A glutamate on a helical face of the target, a bacterial WXG100 family type VII secretion protein, sat at the centre of the site, where several residues of an antibody Fv converged on it. All structures and binding effects described here came from computational prediction, and none was measured.

Target: MGAESLKMSYEDMQAEIAKLSQYAEEFETTTSSMTSSVTTLCDGWVSASTETYREDYTALANNFSQTLEVVRSLIQSTSDYIADMQAVDSAYSKSKVSVG

Starting binder: VH: DVQLQESGPSLVKPSQTLSLTCSVTGDSISNDARSWIRKFPGNRLEYMGYVSLSGFTLYNPSLKSRISITRDTSKNQYYLDLNSVTTEDTATYYCANYKLTYWGQGTLVTVSA VL: DIVLTQSPATLSVTPGNSVSLSCRASQSVRDNLHWYQQKSHESPRLLIKAASTRHSGIPSRFSGSGSGTDFTLSINSVETEDFGMYFCQQSNALPLTFGGGTKLEIK

Folding the sequences together gives this model.
């Protein structure tokens, strides 16, 4: 089994990217809300401790978009692959019917 | 309360681009992913695609070469462009949130010469 | 694409009676099956999510059951405001797909 083999049906691939798409959108919504809540808490309770929490959270929050970028790139690449292969299969089928 | 409203021309000629706007009130489009769905004559519904709150898009493969979903956060609007339309694109077009729990009222677009 | 087949296409019922609407998937969608109502001149309204979970604000006379490929929407004691179209929708695989609908009409 090399990098050139496919071990999943297109249906299985479609199901996995449907799950990943849902998780990605839920993750983005959740992390956006979390950022809002952290900001509100740190704005309303000013102390040396809360400023440290704000700084730590901000430094780590950059990783949220990086995680999403990787996941979304995989979703898009997989969706494009399936669409390209289905177009090839459809074109071949129509050609075979026309020739007999 | 969150409300979505579709707008745009009701008649489009074949080979042109169908362009629609979804105006959102009661929520920011930066807080949720947004979808387009269409309903053909005869009650067949088709999911067209979505745009995420940060601008990522994912489209139904059947429409991929023709569809574009974009947004303008300053106007709190998102948009559907469907190019190279034919009479088969005649449908009622709906905007909705990602989970399809809030729908606009729909706008009928007829593609006719 | 996953095909969702709804039956019957039309269902006539006298208010007060109970009905069941069927949705069959061409392959397993596990419990990722949702039900919508669309009344004349209105947009679709979510009734049931994840096969059996009633959406917020939906009357208890609506219930959903099933898993895999066979799903049922039940309406206990149909009321006059319940007449309209009912669609199932799957979120198990891309692209998301809808059933052809069942029209619920007064007998």
């Amino acid at each position: 089994m090399g990098a050139e083999s496919l071990k999943m049906s297109y249906e299985d691939m479609q199901a996995e990217i449907a799950k990943l798409s849902q998780y990605a959108e839920e993750f983005e919504t959740t992390t956006s809300s979390m950022t809002s809540s952290v900001t509100t808490l740190c704005d309303g309770w000013v102390s040396a401790s809360t400023e440290t929490y704000r700084e730590d959270y901000t430094a780590l929050a950059n990783n949220f978009s990086q995680t999403l970028e990787v996941v979304r790139s995989l979703i898009q690449s997989t969706s494009d692959y399936i669409a390209d292969m289905q177009a090839v299969d459809s074109a071949y089928s129509k050609s075979k019917v026309s020739v007999g | 309360d969150v409300q979505l409203q579709e707008s745009g021309p009701s008649l489009v000629k074949p080979s042109q681009t169908l362009s629609l706007t979804c105006s959102v009130t009661g929520d920011s489009i930066s807080n949720d992913a947004r979808s387009w769905i269409r309903k053909f004559p005869g009650n067949r519904l088709e999911y067209m695609g979505y745009v995420s709150l940060s601008g990522f898009t994912l489209y139904n493969p059947s429409l991929k070469s023709r569809i574009s979903i974009t947004r303008d956060t300053s106007k709190n609007q998102y948009y559907l462009d469907l190019n190279s339309v034919t009479t088969e694109d005649t449908a009622t077009y709906y905007c909705a949130n990602y989970k399809l729990t809030y729908w606009g009222q729909g706008t009928l677009v007829t593609v006719s010469a | 694409d996953i095909v969702l087949t709804q039956s019957p296409a039309t269902l006539s019922v006298t208010p007060g009676n109970s009905v069941s609407l069927s949705c069959r998937a061409s392959q397993s969608v596990r419990d990722n099956l949702h039900w919508y109502q669309q009344k004349s001149h209105e947009s679709p309204r979510l009734l049931i999510k994840a096969a059996s979970t009633r959406h917020s604000g939906i009357p208890s006379r609506f219930s959903g059951s099933g898993s895999g490929t066979d799903f049922t929407l039940s309406i206990n004691s149909v009321e006059t405001e319940d007449f309209g179209m009912y669609f199932c929708q799957q979120s198990n695989a891309l692209p998301l797909t809808f059933g052809g609908g069942t029209k619920l009409e007064i007998k």

Numbering runs sequentially along each chain. Binder residues carry VH or VL, and unprefixed residues belong to the target.

That glutamate, E25, accepted a hydrogen bond from VH Y50 and also touched VH A33 and VH Y98. Nearby, CDR-H2 reached E28, R72 and I75, while VH K64 formed a salt bridge with D80. CDR-L3 covered Q14, A15, I17 and A18. Each variant was built on the best design so far, the incumbent.

## Variant 1: VH 31

The predicted affinity conferred by VH N31→G roughly equalled that of the incumbent. This CDR-H1 position only grazed T29, with or without a side chain, so the amide probably contributed little. The swap was not kept.

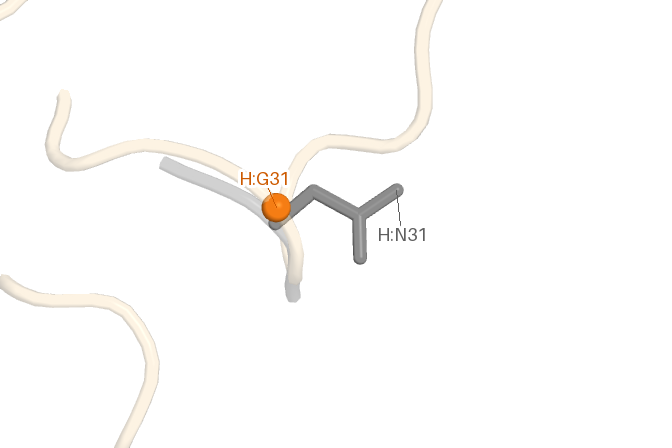
VH N31→G, with no target residue near enough to draw; close-ups show old side chains in gray, new ones in orange and target residues in blue. Here and below, any dashes link polar atoms that lie close in one sampled model; some don't hold up in repeat predictions, and the text doesn't count them.

## Variant 2: VL 94

Modelling of VL L94→I against the target placed it above the incumbent. Both side chains in this CDR-L3 position lay against I17 and A18, and both residues made a backbone-to-backbone hydrogen bond with Q14. Isoleucine gave up a further hydrogen bond from its backbone to Q14 but packed against that residue instead. Its earlier branching may have fitted this largely nonpolar patch better. The variant became the incumbent.

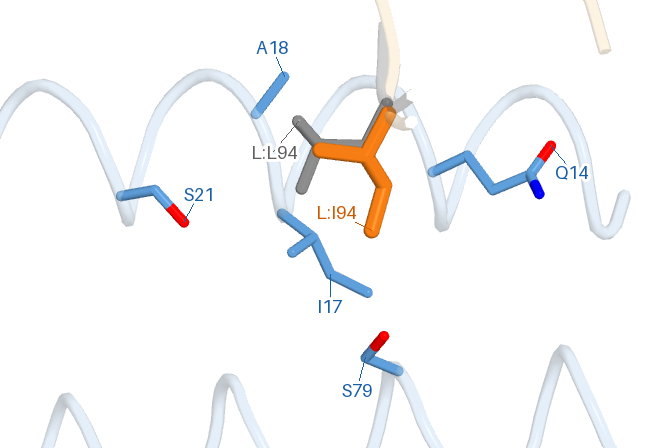
VL L94→I beside Q14, I17 and A18.

## Variant 3: VH 53

VH L53→M, when placed in the incumbent, shifted predicted binding favorably. Leucine and methionine both rested on E28 and T29 from CDR-H2, so no new contact explained the gain. A flexible, unbranched chain may have settled more easily over their carbon atoms. The swap was carried forward.

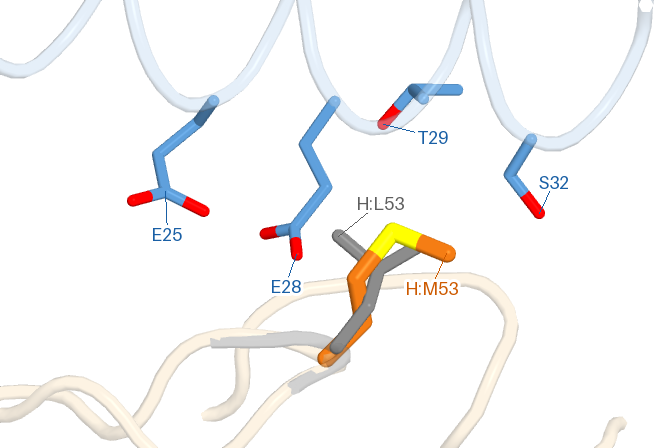
VH L53→M beside E25, E28, T29 and S32.

## Variant 4: VH 54, VH 56 and VL 95

The VH S54→M/VH F56→P/VL P95→H variant was predicted to engage the target far less strongly than the incumbent did. No reliable complex emerged. VH S54 had hydrogen-bonded to E28 and R72, VH F56 had lain against R72, and VL P95 had brushed Q14. The swaps removed a hydroxyl and an aromatic ring and altered backbone constraints in two loops, so no single cause could be assigned.

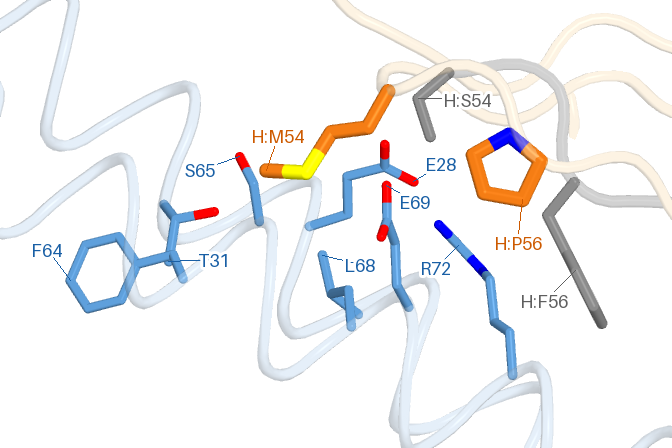
VH S54→M/VH F56→P near E28, L68, E69 and R72.

## Variant 5: VH 98

VH Y98→K rendered the binder far less potent in the model. The CDR-H3 tyrosine had packed against Q22 and E25 and hydrogen-bonded to the Q22 backbone, whereas lysine yielded no trustworthy placement. A positive charge near E25 might seem attractive, but it apparently could not replace a broad, flat ring.

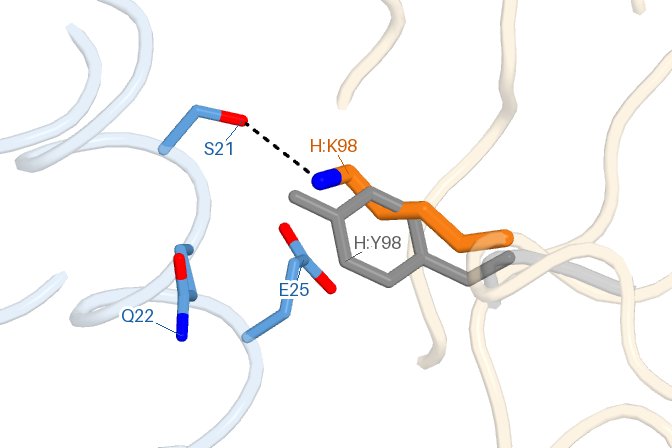
VH Y98→K beside S21, Q22 and E25.

## Variant 6: VH 50, 53 and 58

The VH Y50→F/VH M53→T/VH L58→I variant was expected to bind much less tightly than the incumbent. Its position on the target was uncertain. The swaps deleted the hydroxyl that bonded to E25, shortened the side chain over E28 and T29, and reshaped the one touching I75. Each looked modest, but any or all could have unsettled CDR-H2.

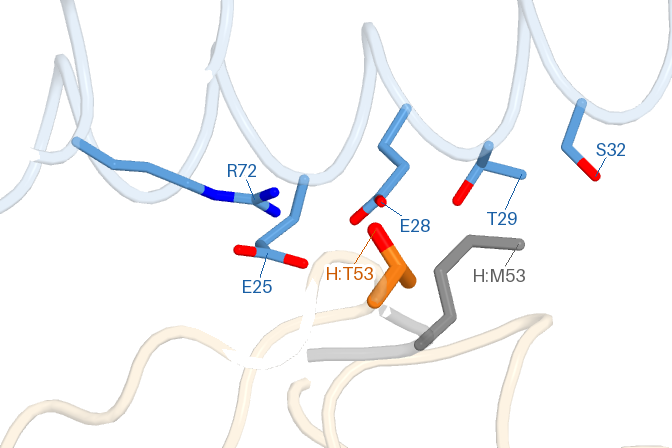
VH M53→T near E25, E28 and T29, with the variant overlaid on the earlier design's pose.

## Variant 7: VH 58, VH 98 and VL 94

The computed affinity conferred by VH L58→V/VH Y98→F/VL I94→L trailed the incumbent's by a wide margin. No dependable structure resulted. Valine offered less reach toward I75, phenylalanine lacked the hydroxyl for the Q22 backbone, and leucine undid the earlier gain beside I17 and A18. Their separate shares could not be resolved.

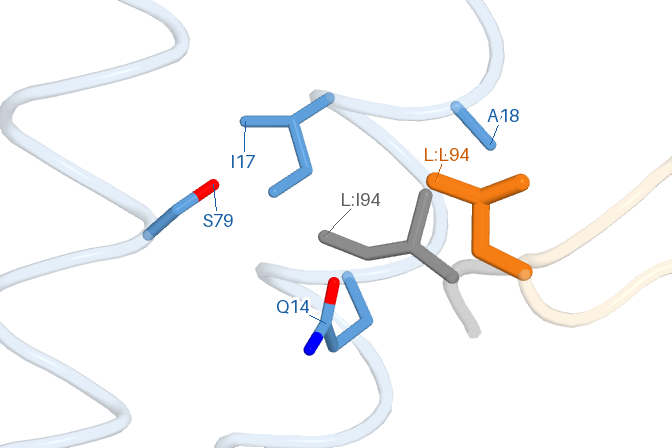
VL I94→L beside Q14, I17 and A18.

## Variant 8: VH 50

Modelling of VH Y50→F alone placed it below the incumbent. The ring still packed on E25, but its hydrogen bond was gone. Losses spread further: VH A33 left E25, VH Y98 lost its bond to the Q22 backbone, and VL I94 stopped packing on Q14. The hydroxyl therefore seemed both to satisfy the carboxylate and to help seat the whole Fv.

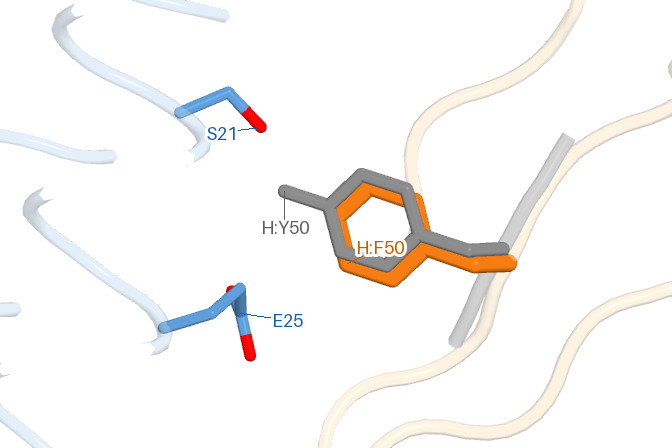
VH Y50→F beside S21 and E25.

## Variant 9: VH 56

VH F56→E, when placed in the incumbent, shifted predicted binding sharply for the worse. Phenylalanine had packed against R72, and glutamate left the complex without a credible arrangement. Although glutamate can pair with arginine, it offered no aromatic face and brought negative charge near E25 and E69, either of which may have mattered.

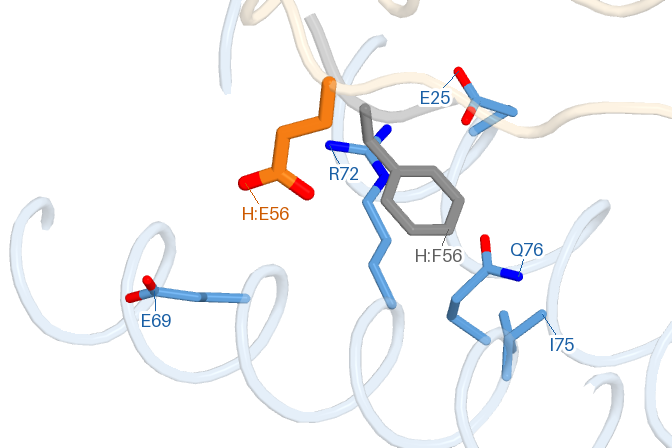
VH F56→E near E25, E69, R72 and I75.

## Variant 10: VH 52, VH 56 and VL 30

In the model, the VH S52→Y/VH F56→I/VL R30→K variant engaged the target far less strongly than the incumbent did. It could not be placed with confidence. VH S52 had sat just at the reach of E25, E28 and R72, where tyrosine may have been too bulky. Isoleucine removed the ring on R72, and the CDR-L1 lysine preserved a positive charge where the arginine had faced K19. None of these effects was isolated.

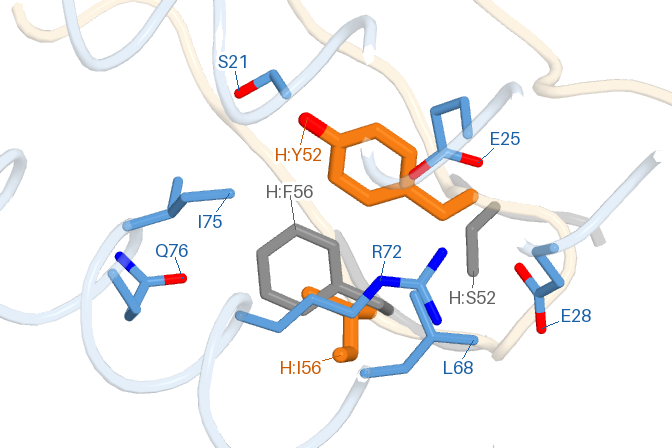
VH S52→Y/VH F56→I near E25, E28 and R72, with the variant overlaid on the earlier design's pose.

## Variant 11: VL 93

VL A93→I rendered the binder less potent by prediction. Isoleucine touched Q14 and A15 just as alanine had, but neighbouring VL I94 lost its backbone hydrogen bond with Q14. The extra bulk probably nudged CDR-L3 off the helix without buying any new contact.

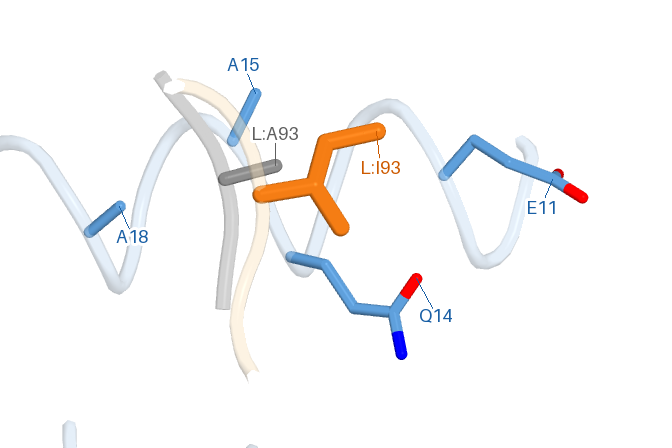
VL A93→I beside E11, Q14, A15 and A18.

## Variant 12: VH 50, VL 91 and VL 95

The VH Y50→F/VL S91→K/VL P95→G variant was expected to bind far less tightly than the incumbent. No convincing binding mode was found. Losing the hydroxyl at E25 had been a milder setback alone, which suggested that the CDR-L3 swaps added harm. These put a long, charged side chain where serine had skimmed A18, and flexible glycine where proline had brushed Q14.

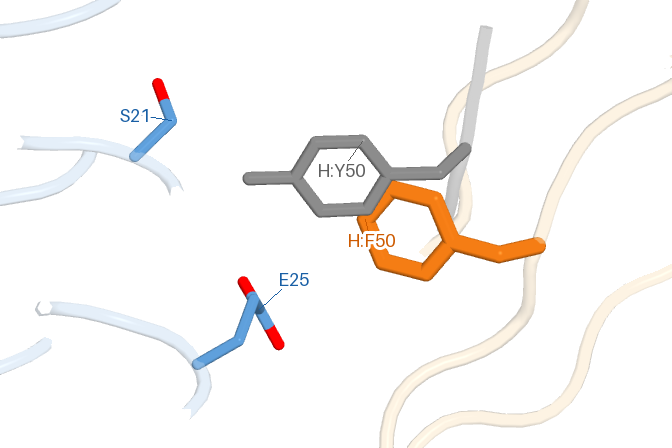
VH Y50→F beside S21 and E25.

## Variant 13: VH 56

The predicted affinity conferred by VH F56→L fell far short of the incumbent's. With leucine replacing the ring on R72, the complex had no reliable geometry. Leucine is uncharged and hydrophobic, so hydrophobicity alone seemed insufficient. The arginine probably favored a flat aromatic partner.

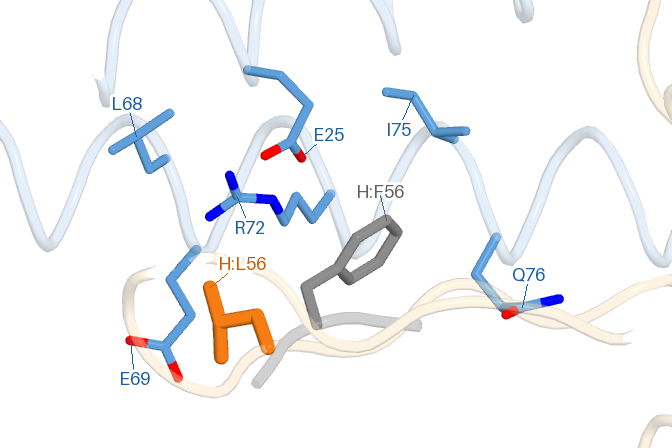
VH F56→L near L68, R72 and I75.

## Variant 14: VH 56

Modelling of VH F56→Y placed it below the incumbent. Tyrosine kept the packing on R72, consistent with a preference for a ring. However, the contacts of VH A33 with E25 and VL I94 with the Q14 side chain or backbone loosened, the latter losing its packing, and VH Y98 lost its bond to Q22. The added hydroxyl may have tilted the Fv slightly.

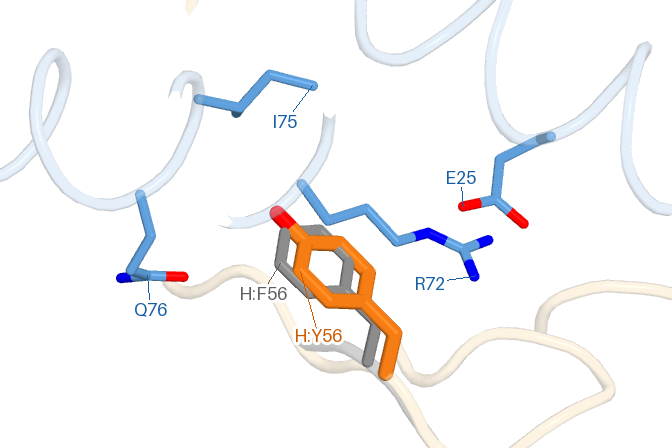
VH F56→Y near R72, I75 and Q76.

## Variant 15: VH 31, 54 and 56

VH N31→K/VH S54→D/VH F56→T, when placed in the incumbent, shifted computed binding very unfavorably. The placement was unreliable. Aspartate put a negative charge where serine had bonded to E28 and R72, and threonine removed the ring from R72. Both seemed likelier causes than the peripheral lysine near T29, though the variant could not separate them.

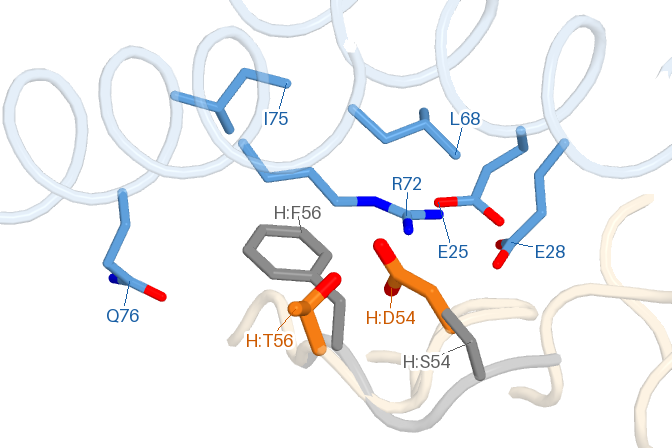
VH S54→D/VH F56→T near E25, E28 and R72, with the variant overlaid on the earlier design's pose.

## Variant 16: VH 50

The VH Y50→G variant was predicted to engage the target far less strongly than the incumbent did. Glycine removed both the hydrogen bond and the packing at E25, and no well-defined complex remained. Since phenylalanine alone had cost less, the ring and the hydroxyl each appeared to contribute.

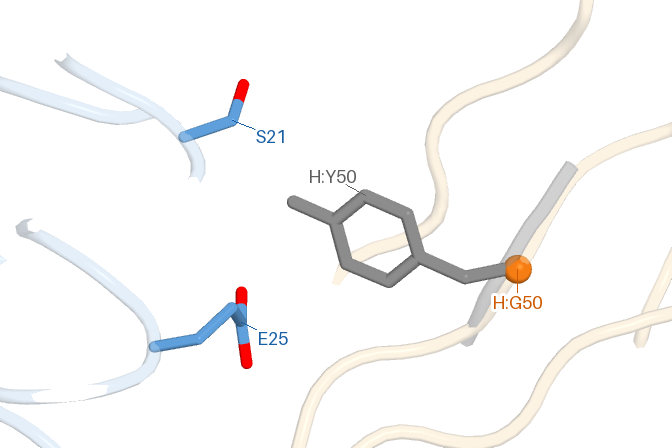
VH Y50→G near S21 and E25, with the variant overlaid on the earlier design's pose.

## Variant 17: VH 98, VL 91 and VL 94

VH Y98→F/VL S91→N/VL I94→F rendered the binder more potent in the model. VH F98 kept the packing on Q22 and E25 without the bond to the Q22 backbone. VL N91, replacing a serine that had skimmed A18, hydrogen-bonded to Q22 through its own backbone. VL F94 still covered I17 and A18 and kept the backbone bond with Q14, though it no longer packed on that residue.

Elsewhere, VH Y50 gained S21, VH F56 gained I75 and VL D1 hydrogen-bonded to Q14, while VL A93 lost A15. This suggested a small reseating of the Fv, for which no single swap could be credited. All three were kept.

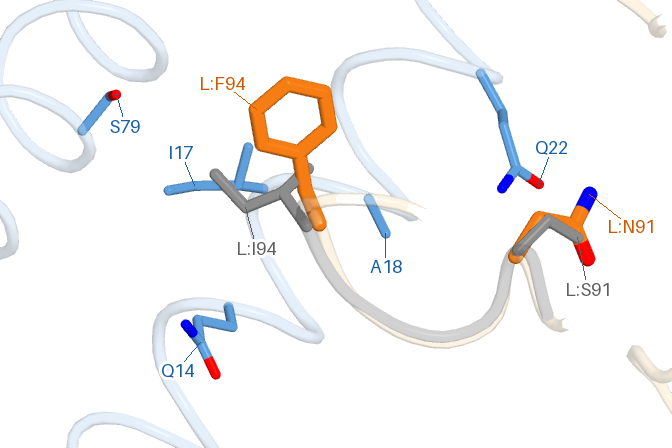
VL I94→F/VL S91→N near Q14, I17, A18 and Q22.

## What the target wanted

The best design overall carried VH L53→M/VH Y98→F/VL S91→N/VL L94→F. It was predicted to bind far better than the start, with moderate confidence in its interface.

Final binder: VH: DVQLQESGPSLVKPSQTLSLTCSVTGDSISNDARSWIRKFPGNRLEYMGYVSMSGFTLYNPSLKSRISITRDTSKNQYYLDLNSVTTEDTATYYCANFKLTYWGQGTLVTVSA VL: DIVLTQSPATLSVTPGNSVSLSCRASQSVRDNLHWYQQKSHESPRLLIKAASTRHSGIPSRFSGSGSGTDFTLSINSVETEDFGMYFCQQNNAFPLTFGGGTKLEIK

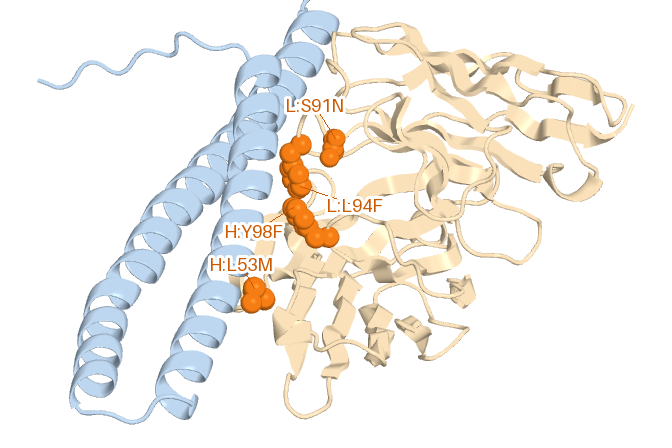
The final complex, with the target in pale blue, the binder in pale orange and side chains that differ from the start as orange spheres.

The predictions favored an interface carried by aromatic rings: tyrosine at VH 50 to pack on and hydrogen-bond to E25, phenylalanine at VH 56 against R72 and I75, and a ring at VH 98 over Q22 and E25. They also favored methionine at VH 53 over E28, a large hydrophobe at VL 94 over I17 and A18, and a small residue at VL 93, which preserved the neighbouring backbone bond to Q14.

The evidence was weaker for VH S54 at E28 and R72, VH L58 at I75 and VL N91 at Q22, since these positions changed only in combinations. The salt bridge from VH K64 to D80 persisted but was never tested.

The predictions argued against removing the VH 50 hydroxyl, adding one at VH 56, enlarging VL 93, or trading any of those rings for a small, aliphatic or charged residue, even one whose charge complemented the target.